User: An arginine on a helix stands out at this site on 2-amino-4-hydroxy-6-hydroxymethyldihydropteridine pyrophosphokinase from Bacteroidales. How does my 68-residue minibinder meet it?

Target: MNKALLCIGTNEDTETNLRLCHQLLNSSFGEISYSDTSVTTPYGAHYKNDFLNQLAVVYTDQDKEKVHLQLKSIERQMGRESHDKEKGIVKIDIDLVIWNDEVLKPADISRRYIADLLPSLKK

Starting binder: SQEEDEAEARRLEAEARAATDPNEKGRILADLIILLEKMREALGGRPDATIDSLTRQYMQAIVAAFLQ

Co-folded model of the target and the binder:
């Protein structure tokens, strides 16, 4: 049994895209729970819209590499295009931040908005 | 000031030790790392052995809390 912390972000059609993301994540992972959401102003001038952010905890018997591929597949299913970043659009980003005892994204864990969402994770 | 930041770090560390909810403990530990980065900035942003060591310790504690 593996435990993962995910960070979810979207800055386009945010409520709709987050709802679709939940549907796909729930289909992919049998045991998943979500934090509250938060709205943040984007880092850097390139992004034009505020982000809707959320954390998720996944329990799975799948290995890290398969989970990573599933998250990328969900991003592609949601219509993420190669040129979206040039337009400042993030239809969906789903990052694997912690995997078991390994921190994959240490800079993300200590961001204020991620720290503030941690207490709202359900056990 | 540096003195105020050091006092706040001690307070947050005590709060983290007292926290029983792993997710709240994780938040407090993340706040400590954020405070350490503020202190590093006050030192000119240069590497600092004490700040680096504490950051590693707090990151390890976040993971331990996550696995609770």

Expert: That arginine, target R112, forms a salt bridge with D31 on the binder's second helix. On the third helix, binder F66 rests against target strand residues K3, A4, L5 and I98, and its backbone hydrogen-bonds to K3. All structures and binding outcomes here are predicted rather than measured. Each mutant is compared with its parent, the best design so far.

User: What does F to Y at position 66 do?

Expert: Predicted binding is greatly reduced. The model can no longer place the binder reliably. Tyrosine adds only a hydroxyl, which suggests that the largely nonpolar patch around the ring has little room for a polar group.

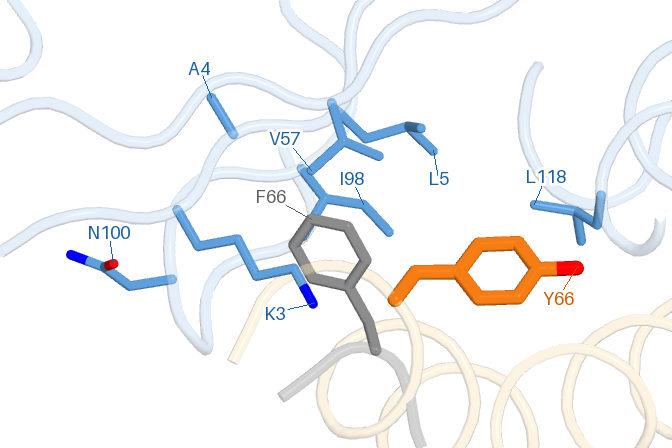
F to Y at position 66, overlaid on the parent's pose, with the old side chain gray, the new orange, and target residues including K3, L5 and I98 blue. Dashes in these pictures mark polar contacts in a single prediction; a bond that most other predictions lack is treated as absent in the text.

User: And G to Y at position 26, R to V at 27 and F to Q at 66?

Expert: Predicted affinity is far lower, with no dependable placement. In the parent, G26 grazes target L118 and R27 lies against target A115 and P119. Crowding at 26 or losing either large side chain could be responsible.

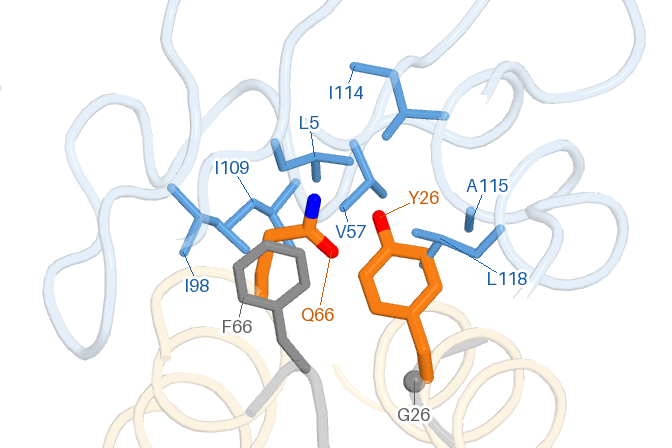
Binder Q66 and Y26 overlaid on the parent's pose, with target I98, A115 and L118.

User: D to N at position 21, F to L at 66 and L to Y at 67?

Expert: This mutant is much less likely to bind, by the model, and its position is uncertain. Binder D21 sits in a loop without lasting target contact, so suspicion falls on losing the F66 ring or enlarging L67 beside target N100 and D101.

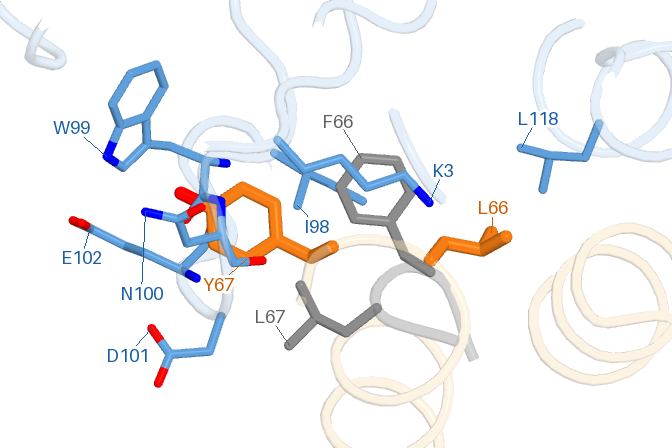
Binder L66 and Y67 overlaid on the parent's pose, with target I98, N100 and D101.

User: N to H at position 23 with F to Q at 66?

Expert: The pair is expected to reduce affinity sharply. No convincing complex forms. Binder N23 hydrogen-bonds to the target's L121 backbone in the parent; histidine may miss that bond, and polar glutamine probably suits the strand patch poorly.

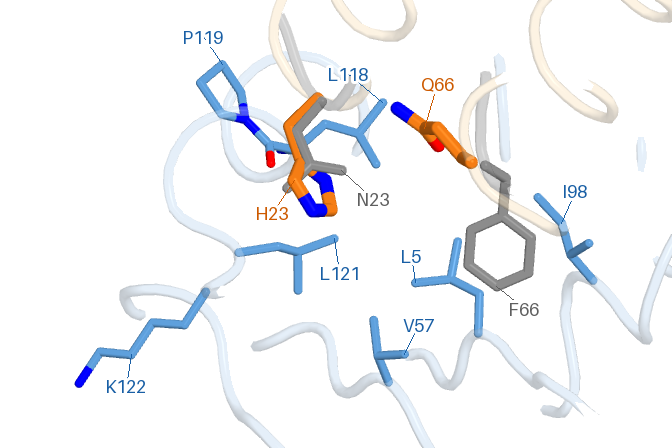
Binder Q66 and H23 overlaid on the parent's pose, with target I98, P119 and L121.

User: R to M at position 27 alone?

Expert: Predicted affinity is much lower, and the binder finds no settled position. Methionine could plausibly cover target A115 and P119 as arginine does, so the missing charge may matter: binder D31 sits near target D116, and arginine may offset their repulsion.

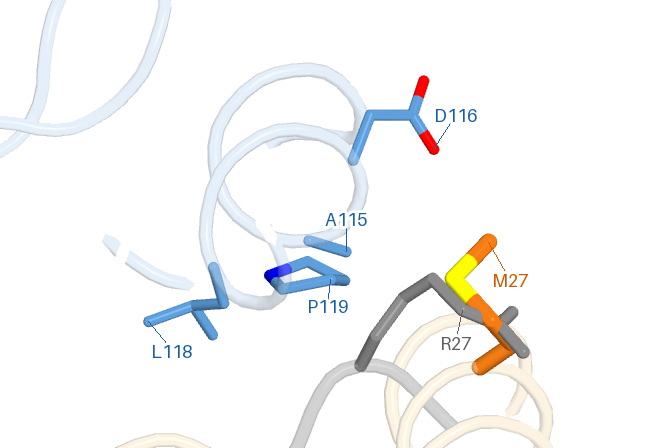
R to M at position 27, with target A115, D116 and P119.

User: G to L at position 26, V to W at 63 and F to D at 66?

Expert: Modelled binding is severely reduced, leaving no trustworthy arrangement. Aspartate brings charge to the nonpolar patch, while the other changes add bulk near target L118 and D101. Any of them could contribute.

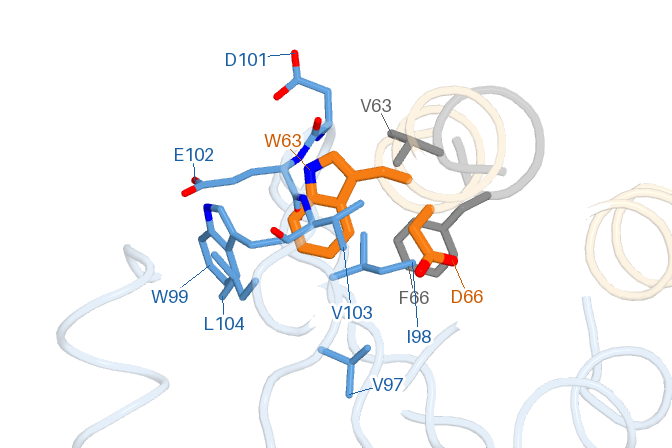
Binder W63 and D66 overlaid on the parent's pose, with target I98, D101 and V103.

User: I to Y at position 34 with F to Y at 66?

Expert: By the model, binding is far less likely. The parent's I34 touches target S110 and R112, but the mutant cannot be placed with confidence. Y66 alone does comparable damage, so this says little about Y34.

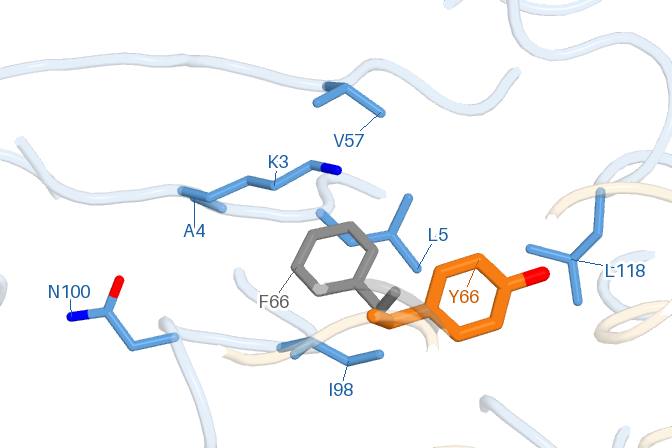
Binder Y66 overlaid on the parent's pose, with target K3, L5 and I98.

User: N to I at position 23 and M to R at 59?

Expert: Predicted binding is improved, and this mutant becomes the parent. Binder I23 trades the hydrogen bond to target L121 for nonpolar contact with P119. Binder R59 leaves target V103, keeps P106 and I109, and hydrogen-bonds to S110. The binder also shifts, shedding some second-helix contacts while its Y58 gains hydrogen bonds to the target backbone at R111 and R112. Neither change can be credited alone.

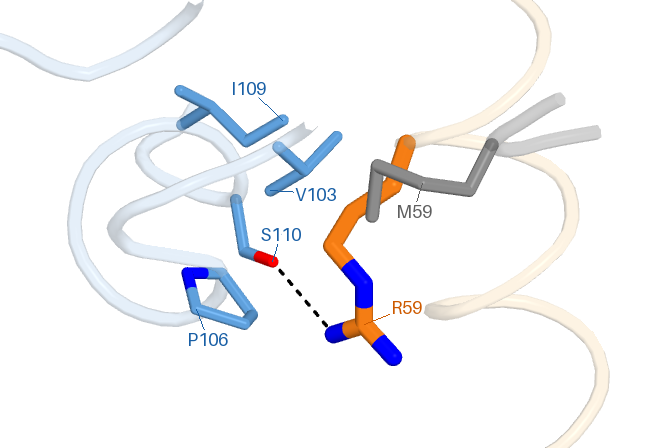
M to R at position 59, with target V103, P106, I109 and S110.

User: A to Q at position 30?

Expert: Computed affinity is far lower, without a reliable complex. Binder A30 sits against target R112, probably too closely for a longer side chain to fit.

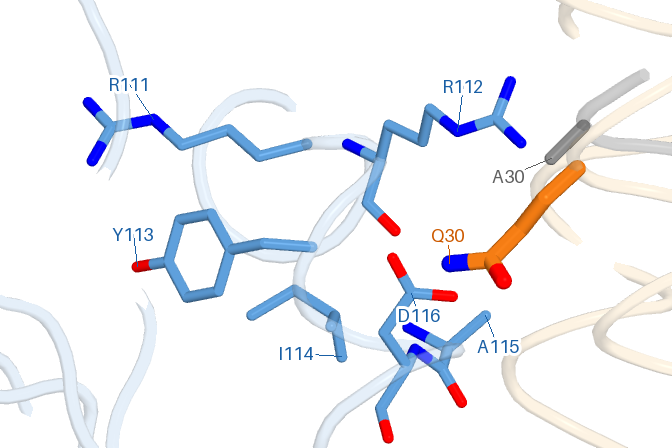
Binder Q30 overlaid on the parent's pose, with target R111, R112 and A115.

User: F to V at position 66 and L to Y at 67?

Expert: These are expected to reduce affinity greatly, and placement becomes uncertain. Valine is probably too short to span the strand patch, which now includes target V57. The effect of tyrosine beside target D101 cannot be separated out.

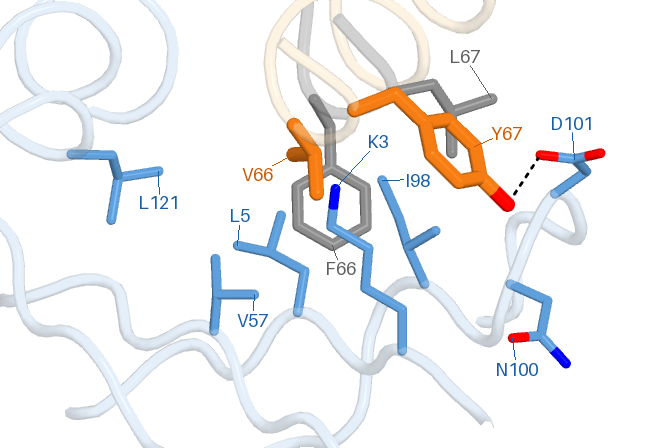
Binder V66 and Y67, with target L5, V57, I98 and D101.

User: R to W at position 27 and Y to Q at 58?

Expert: Predicted binding is strongly reduced, with no clear docking. The parent's Y58 lies against target S110 and A115 and hydrogen-bonds to the backbone of R111, R112 and A115, a reach glutamine probably lacks. Binder R27 only brushes the target here, though its charge may still count.

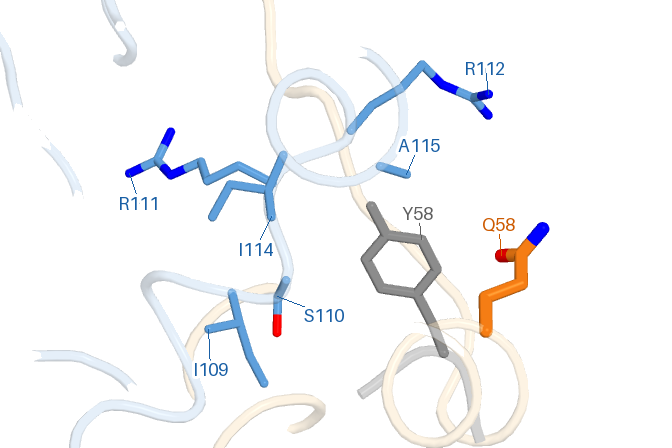
Y to Q at position 58, with target S110, R111, R112 and A115.

User: I to Y at position 23, T to Y at 55 and F to I at 66?

Expert: The model finds this mutant much less likely to bind and cannot position it securely. The tyrosines add bulk near target P119 and S110, and branched isoleucine may fit the strand patch less well than a flat ring.

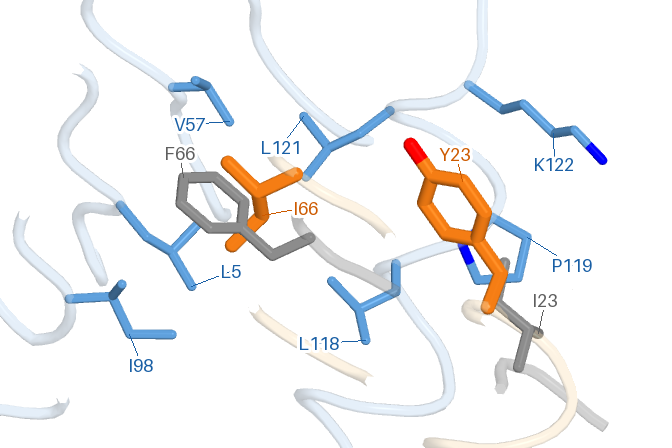
Binder I66 and Y23, with target L5, I98 and P119.

User: L to S at position 43?

Expert: Predicted affinity is higher, and the change is carried forward. Neither residue at this second-helix position keeps contact with the target, so the contacts do not explain the gain.

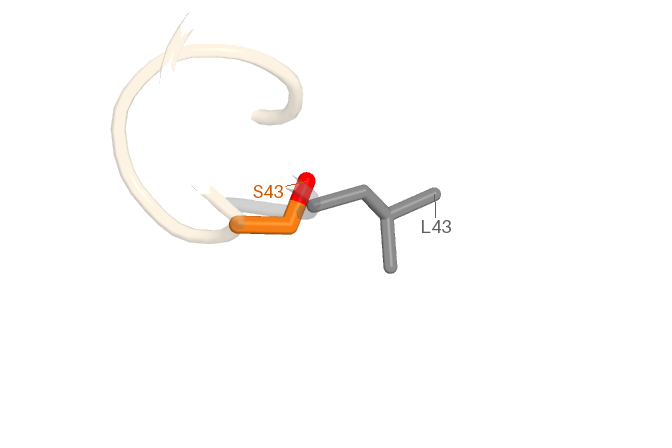
L to S at position 43, with no target residue near enough to draw.

User: I to R at position 34, R to W at 59 and A to Q at 65?

Expert: Together they are expected to enhance affinity, making this the new parent. Binder I34 only skims target R112, whereas R34 reaches target Y43. Binder W59 gives up the hydrogen bond to target S110 and covers I98, V103 and P106, a nonpolar surface that should suit its broad ring. Binder Q65 meets target L118, replacing alanine's backbone hydrogen bond to K123. Their individual contributions are unknown.

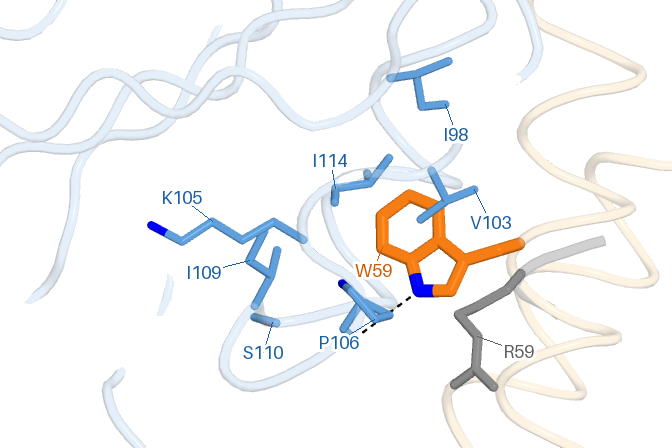
R to W at position 59, with target I98, V103 and P106.

User: A to Q at position 30 with W to R at 59?

Expert: Modelled affinity is much lower. Binder Q30 leaves target R111 and R112 for Y113 and A115, hydrogen-bonding to D116 and the backbone of I114 and A115. Binder R59 exchanges target I98 for I109. The new bonds may not repay the disturbed packing, consistent with the earlier result for Q30 alone.

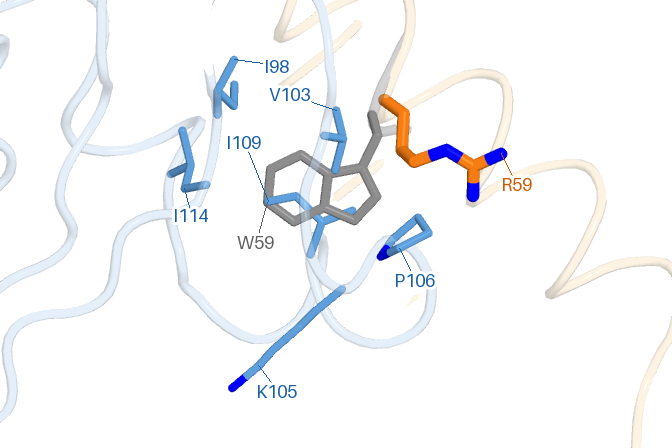
W to R at position 59, with target I98, V103, P106 and I109.

User: E to K at position 41, T to F at 55 and Q to W at 65?

Expert: Predicted binding is reduced by a wide margin. Binder K41, like the glutamate, makes no lasting contact. Binder F55 swaps a glancing touch on target R111 for S110, and W65 extends beyond target L118 to L121 and K123. Meanwhile binder R27 loses its salt bridge to target D116 and its contact with R112, which may outweigh the added packing.

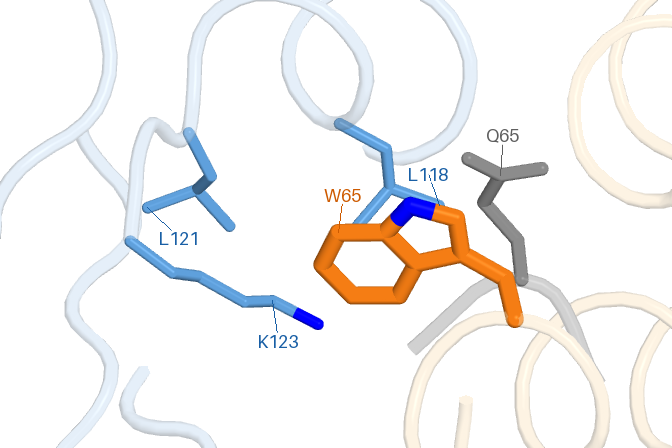
Q to W at position 65, with target L118, L121 and K123.

User: Which design is best overall, and what does this target want?

Expert: The best carries I23, R34, S43, W59 and Q65, with a confidently modelled interface and far higher predicted affinity than the start: SQEEDEAEARRLEAEARAATDPIEKGRILADLIRLLEKMREASGGRPDATIDSLTRQYWQAIVAQFLQ

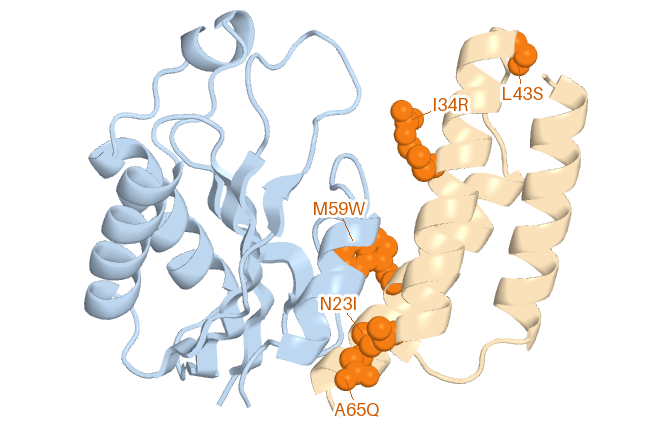
The final complex, with the target pale blue, the binder pale orange and side chains that differ from the start as orange spheres.

On the binder's third helix, the predictions favor phenylalanine at 66 against the target's strands. Every mutant replacing it fares much worse, though only tyrosine appears alone. They also favor a broad ring at 59 over target I98, V103 and P106, and tyrosine at 58 reaching the R111 backbone, both judged from combined changes.

On the second helix, the favored design has a nonpolar residue at 23 against target L118 and P119, a small one at 30, and complementary charges: binder R27, D31 and E37 pair with target D116, R112 and R111, respectively. The predictions argue against polar or smaller residues at 66, losing arginine at 27, glutamine at 30, and adding bulk at the cost of an existing salt bridge.